# Design review: a minibinder against a Priestia DUF4115 protein

The starting design was a 94-residue minibinder, directed at a DUF4115 domain-containing protein from Priestia or possibly one domain of it.

Target sequence: MTKALLIRKKKKKLKKKKTAKEKAEKEKAEKEKKDSGKQEYKEVQKTGRSATYALSGTDAFNLEVTSTQADTWLDVKNGKGNAFFSSILKKGETKEFDLTKETEARVNIGYSPGVELKVNGKAVDLPFDSSKQVRQVVTIQYQPAEAQ

Starting design: MKKIYKFNEEDKDYWRLEFIFKKDVEIEVPDDDKLYKEEYEDDDKKYYRIMILVPASASEDEVFDVMDKVFDKHPEPVETAMFPPKKVKKKKKK

The predicted pose of the binder on its target:
């Protein structure tokens, strides 16, 4: 903790101010890139084993579902009940869904421990603790930003 | 790693739920459901497969309620599976 650390400490203070600002701007830019532009993914409602989120601020709705621990039942349906997938998702398998033309998707996860969701490439949390809610239902309401 | 219970012709009138546990668990099912349990080894580890057959007349919601009751008492399965009846007939006309 000598000359290099001392210089780093002074640079760290100045760089902390500048780097914190630059880092905040850099992290914000990286987040915006990883968030597929300016998407927002906000909880609307949460009850029992089910939760609803609103997805906005993006022109795309791509969903990836990965099960890292075990096989699980997965079904992904639109708001009309049409299924894009209704089967077993195998351990280590990822399924990807282009739901851009849908206004709503219902994701029913039969065994949620280790299941990971990505919306437009960004990881999102499951609504519930998987040790308390093994089966979870996630509904995503998609509102593309376009004139009607 | 595990044995998958093979579907047979009698099972086409049922939803088939499968759960794999690392310990022997006790499961209760309604009278109309069938419960099967088997022990097997994979990679020198002991596993317990539980199969529940739920009549094909049950809705998806009812079937998932059965799964939820298992999970509420035994939140530690290492795998789960659901297989619809071979011909999941809904209803259709109004």

The binder met the target mainly through helix 2 and strand 4. On the helix, E60 formed a salt bridge with target K77, and D68 formed bridges with target R49 and R135. F64 lay against target W73, N108 and R135, and F71 against target V134 and R135. Along the strand and its flanking loops, P77 and T80 met target Y111, M82 and P84 met target W73, and F83 met target I88. Binder E79 sat near the like charge of target D71.

All structures and binding effects here were computed, not measured, and may be mistaken. Each round was compared with the reference, the best design up to that point.

## Round 1: F71D and T80Y

Binder F71 had rested on target V134 and R135, and binder T80 on target Y111. When both replacements were introduced, predicted binding weakened. No reliable pose emerged. Burying an aspartate and crowding the strand with a tyrosine were both plausible costs.

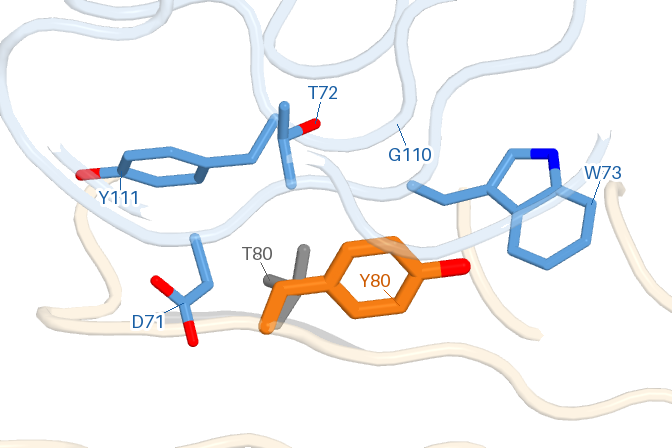
T80Y laid onto the earlier pose near target D71, W73 and Y111, with the old side chain gray, the new one orange and target residues blue. The close-ups each come from a single predicted structure, whose polar contacts are dashed; the text follows the consensus of the predictions, so the two can differ.

## Round 2: D68Y and T80Y

Binder D68 had paired with target R49 and R135, while T80 contacted target Y111. This variant was expected to bind far more weakly than the reference. Its placement was uncertain. Lost charge pairing probably contributed, although the strand replacement may have too.

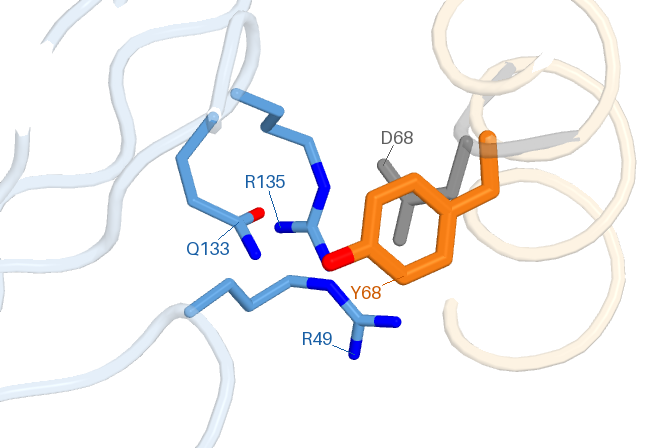
D68Y laid onto the earlier pose beside target R49, Q133 and R135.

## Round 3: E60M

Binder E60 had formed the helix's salt bridge to target K77. Versus the reference, E60M was predicted to be much the weaker binder. It found no convincing pose. Methionine has similar reach but no charge, suggesting that the lysine needed an acidic partner.

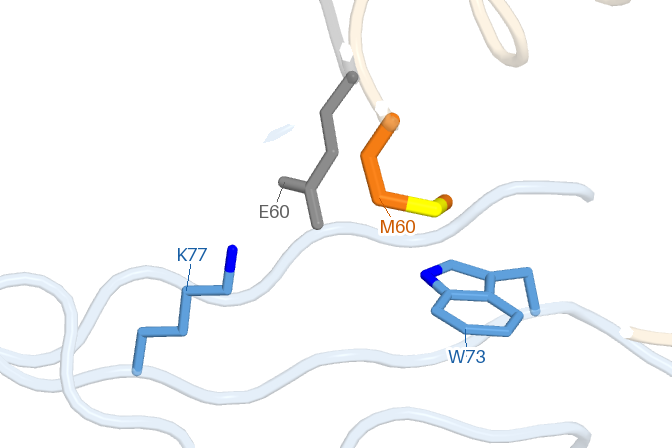
E60M with target W73 and K77.

## Round 4: M67W

Binder M67, on helix 2, had only grazed target G110. Once M67W was made, the modelled interaction strengthened, and the variant became the reference.

The tryptophan lay against target G110 and R135 and hydrogen-bonded to the G110 backbone. Its broad ring probably filled space beside the glycine that methionine had left open. Binder W15 also reached target W73, and F71 moved from target R135 toward Y111, while binder P77 lost its backbone hydrogen bond to Y111.

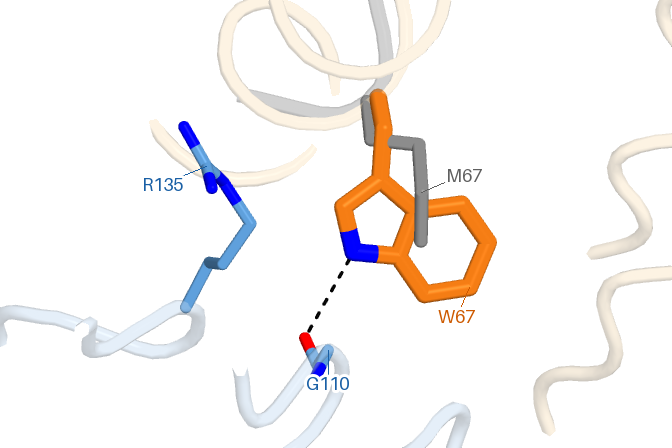
M67W with target G110 and R135.

## Round 5: D68I and P75I

Binder D68 had bridged target R49 and R135, and loop residue P75 had brushed target S131. The computed verdict on this pair was a much worse binder. No pose could be trusted. Isoleucine could not balance the arginines, and removing the proline may also have loosened the loop.

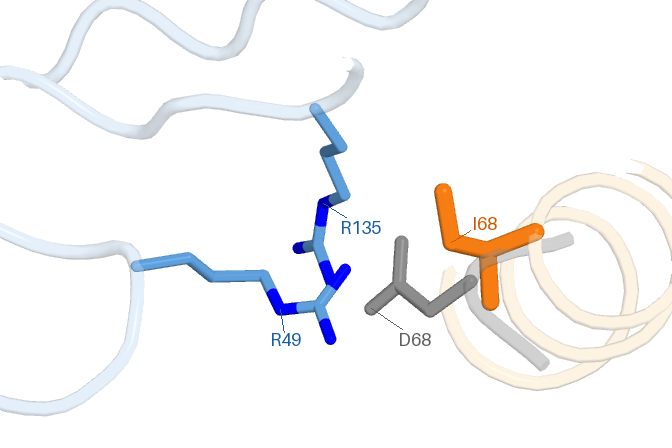
D68I with target R49 and R135.

## Round 6: D68T

This round changed only binder D68, the partner of target R49 and R135. With D68T, predicted affinity fell sharply.

The binder shifted. T68 hydrogen-bonded to the target G110 backbone and contacted target V134 and R135, while binder D61 and D65 took up salt bridges with the arginines. Binder W67 lost its hydrogen bond and F71 left target V134. The arginines apparently still drew acidic partners, but at the cost of a poorer fit.

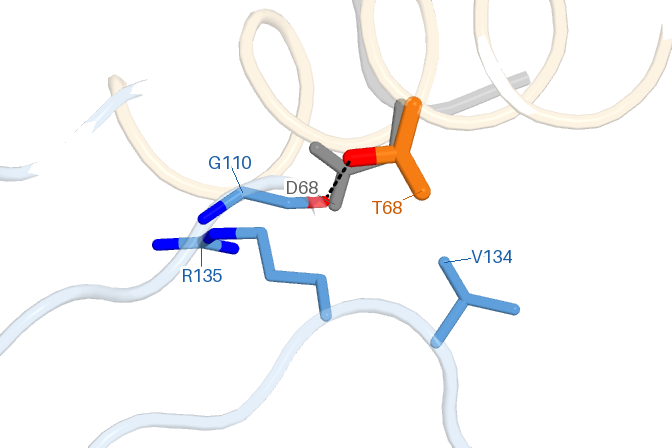
D68T near target G110, V134 and R135, with the old binder laid onto the new pose.

## Round 7: F64S

Binder F64 had lain against target W73 and R135. When serine was introduced, predicted binding was greatly weakened. The complex had no dependable arrangement. Serine was probably too small and polar to cover the flat tryptophan and arginine surfaces.

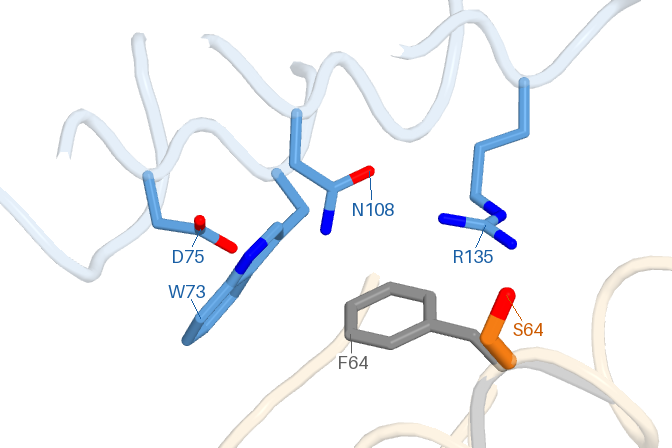
F64S laid onto the earlier pose near target W73, D75, N108 and R135.

## Round 8: W67F and F71N

Binder W67 had contacted target G110 and R135, with a hydrogen bond to G110, and F71 had covered target Y111 and V134. The variant was expected to bind far less tightly. Its pose was unresolved. Phenylalanine lacks the indole's hydrogen-bond donor and asparagine offers little nonpolar surface, but their effects could not be separated.

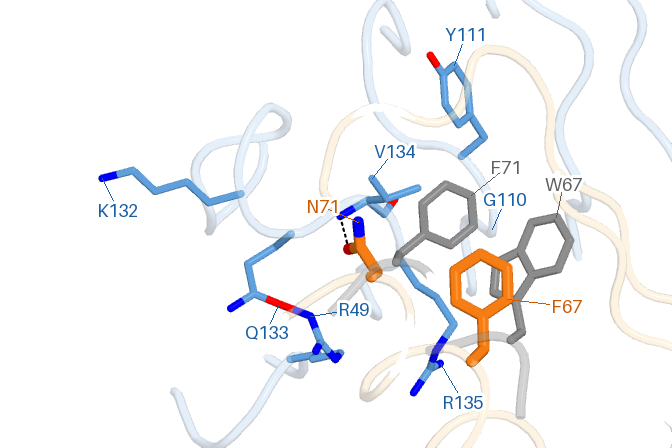
W67F and F71N with target residues including G110, Y111, V134 and R135.

## Round 9: D68L and F71L

Binder D68 had engaged target R49 and R135, and F71 had met target Y111 and V134. Against the reference, the double leucine variant was a much weaker binder in the prediction. No credible placement was found. Losing the charge could have sufficed, leaving leucine's suitability at position 71 open.

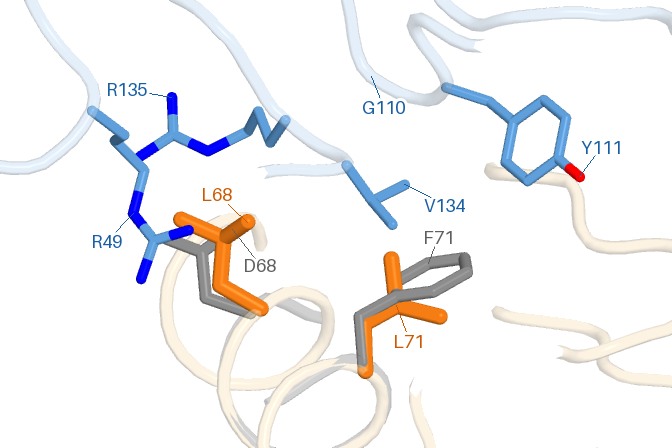
D68L and F71L laid onto the earlier pose near target R49, Y111, V134 and R135.

## Round 10: W15Y and F64H

Binder W15, on strand 1, had shared target W73 with F64, which also touched target R135. Once both were replaced, the computed interaction was severely undermined. The binder did not settle into a clear pose. Histidine's smaller, more polar ring may have covered the patch poorly, though W15Y could also have contributed.

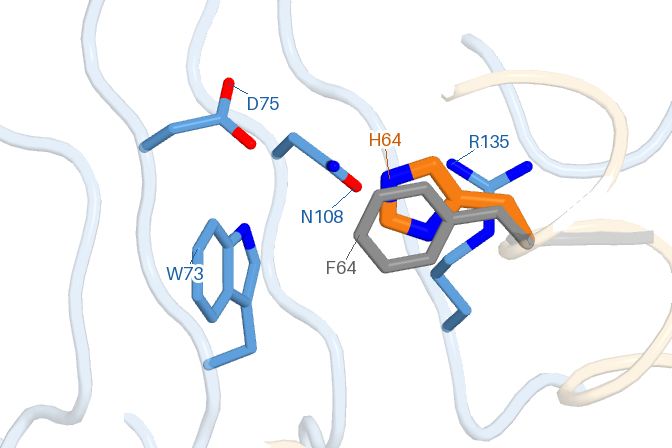
F64H laid onto the earlier pose near target W73, D75, N108 and R135.

## Round 11: E79S and A81L

Neither E79 nor A81, both on binder strand 4, had held a steady target contact in the reference. The prediction marked this variant as a far better binder, and it became the reference.

L81 packed against target D71, T72 and I88, while S79 skimmed target Y111. Binder V78 gained a backbone hydrogen bond to target Y111, P77 reached target V134, and F71 regained target R135. Binder W67's hydrogen bond and W15's contact were lost. Leucine probably filled unused space, and serine may have eased repulsion near target D71, but neither was tested alone.

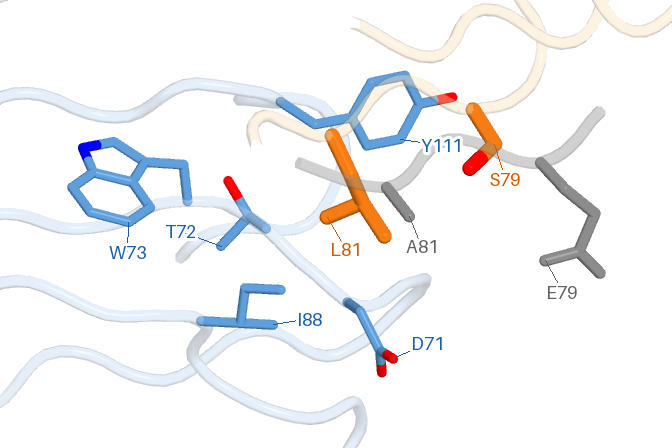
E79S and A81L with target D71, T72, W73, I88 and Y111.

## Round 12: A58S and W67M

Binder A58, in a loop, had made no lasting contact, whereas W67 now lay against target W73, G110 and R135. With these replacements, predicted affinity stayed about where it was, and the reference was kept.

S58 made no steady contact, and M67 only brushed target G110 and R135. The tryptophan may have mattered less once strand 4 was better seated, although an offsetting effect of A58S was not excluded.

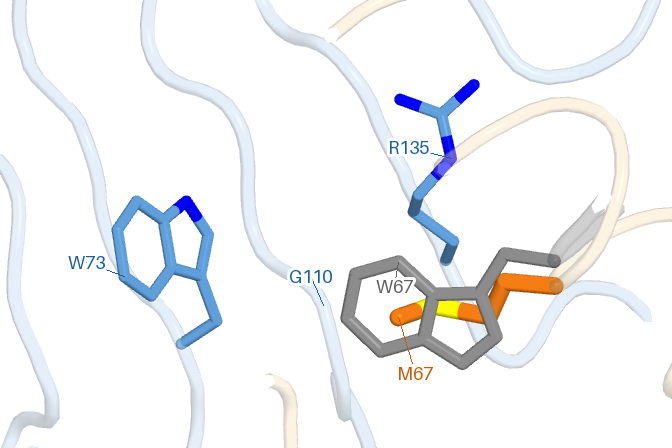
W67M with target W73, G110 and R135.

## Round 13: F64L and F71Y

Both binder phenylalanines had contacted target R135, and F71 also touched target V134. When the two replacements were introduced, modelled binding weakened greatly. No pose was well supported. Leucine removed a flat ring and tyrosine added a hydroxyl, so either could have disturbed packing around the arginine.

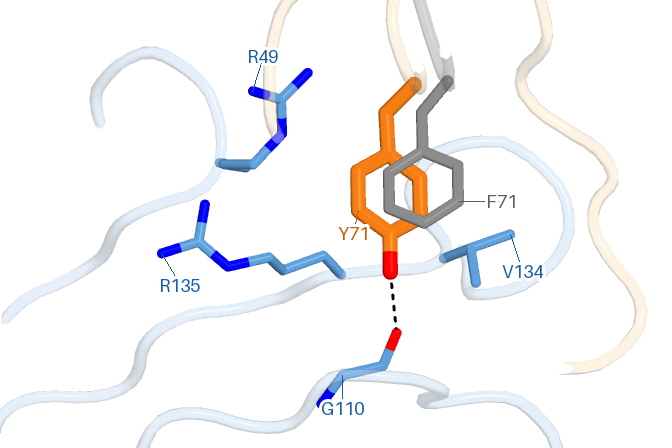
F71Y with target R49, G110, V134 and R135.

## Round 14: P77M and P84V

These binder prolines flanked strand 4, with P77 on target V134 and P84 on target W73. The variant was expected to bind much more weakly.

V84 kept the W73 contact, but M77 held none. Binder V78 lost its hydrogen bond to target Y111, L81 left target T72, and F71 left target R135. One or both prolines probably helped hold the strand in position.

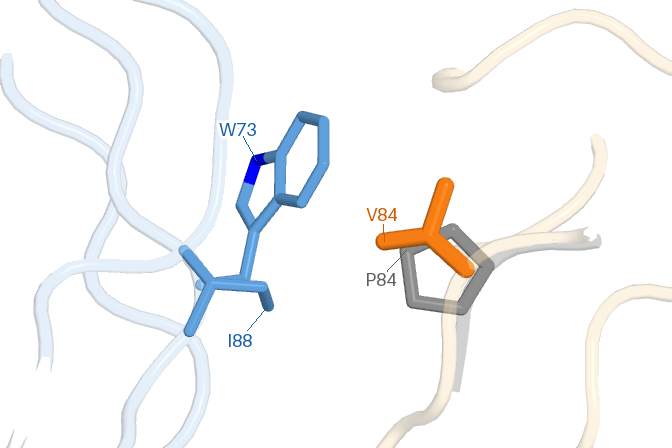
P84V near target W73 and I88, with the old binder laid onto the new pose.

## Round 15: S59T and F83Y

Binder S59, in the loop before helix 2, had no steady target contact, and F83 had rested on target I88. Versus the reference, this variant was predicted to be the stronger binder, and it was carried forward.

Y83 kept the I88 contact and T59 stayed clear of the target. The contacts did not explain the gain or show which replacement produced it.

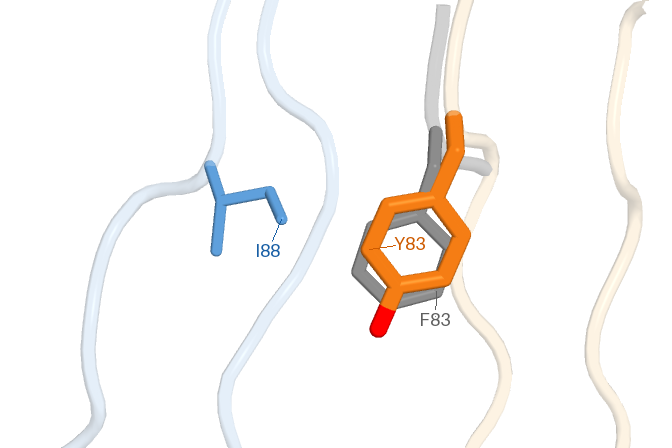
F83Y with target I88.

## Round 16: A56P and E60Q

Binder A56 had sat in a loop without a lasting contact, and E60 had paired with target K77. Once these replacements were made, the predicted interaction was badly undermined.

Q60 hydrogen-bonded to target D75 instead, and P56 made no steady contact. Binder F64 gained target W73, but W67, F71 and P77 each lost a packing contact. As with E60M, lost charge was a likely cause, although the proline may have strained the loop.

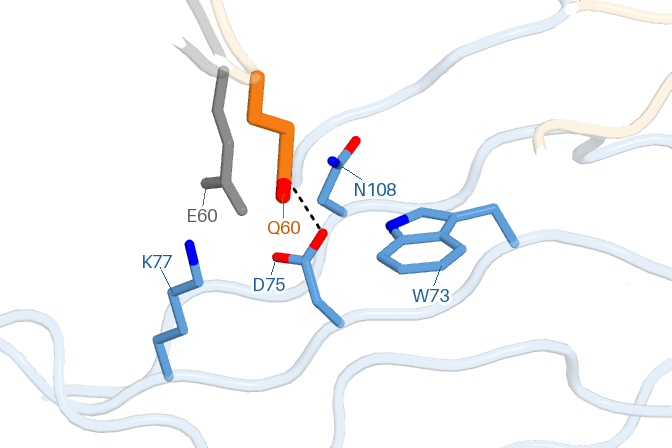
E60Q with target W73, D75, K77 and N108.

## Round 17: D33L and V88L

Neither binder loop residue, D33 or V88, had touched the target consistently. The computed assessment was a far worse binder.

Neither leucine made a steady contact. Binder E60 came near the like charge of target D75, P77 lost its hydrogen bond to target Y111, and W67 and F71 lost some packing. An indirect effect on the binder's shape was possible, but the cause remained unclear.

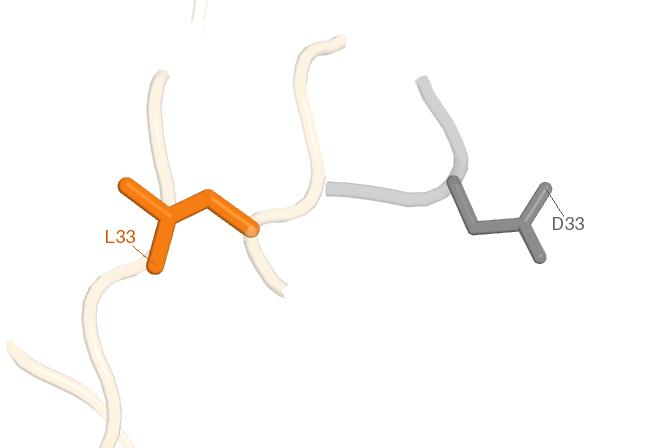
D33L, with the old binder laid onto the new pose and no target residue close enough to draw.

## Round 18: E38D

Binder E38, on strand 2, had no steady target contact. With E38D, predicted affinity fell.

D38 also stayed clear, while binder F64 gained target W73 and W67 lost target R135. Aspartate generally suits strands less well than glutamate, which may have mattered, but the contacts gave no direct explanation.

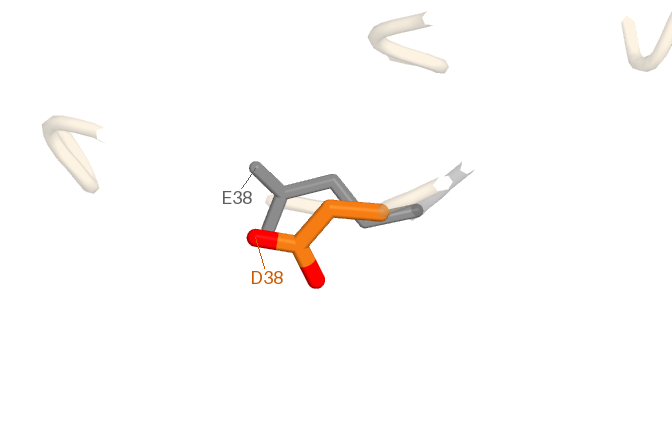
E38D, with no target residue close enough to draw.

## The final design and what the target wants

The best design came from round 15 and carried S59T, M67W, E79S, A81L and F83Y. It was predicted to bind far better than the start, with a confidently modelled interface.

Final design: MKKIYKFNEEDKDYWRLEFIFKKDVEIEVPDDDKLYKEEYEDDDKKYYRIMILVPASATEDEVFDVWDKVFDKHPEPVSTLMYPPKKVKKKKKK

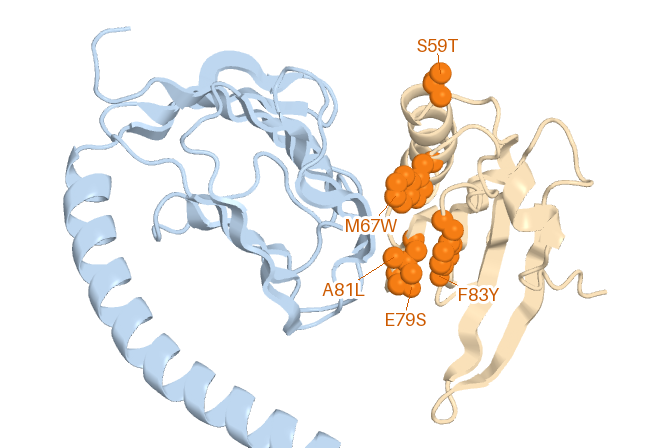
The final complex, with the target pale blue, the binder pale orange and side chains that differ from the start as orange spheres.

On helix 2, the predictions favored acids at binder position 60, facing target K77, and position 68, facing target R49 and R135. Binder D72 also bridged to target R49 in the final model. Phenylalanine was favored at 64, against target R135, and at 71, against target V134 and R135, although 71 was never changed alone. Tryptophan at 67 helped over target G110 but appeared dispensable later.

Along strand 4, the predictions favored serine at 79 together with leucine at 81, which met target D71, T72 and I88. Tyrosine at 83 lay on target I88 and was favored alongside T59. Binder P77 and V78 supplied backbone hydrogen bonds to target Y111, T80 packed against it, and M82 and P84 covered target W73.

The predictions argued against neutralizing position 60 or 68, shrinking F64, or replacing both prolines flanking the strand. Even replacements away from the interface could lower predicted affinity, so those positions should not be assumed free to change.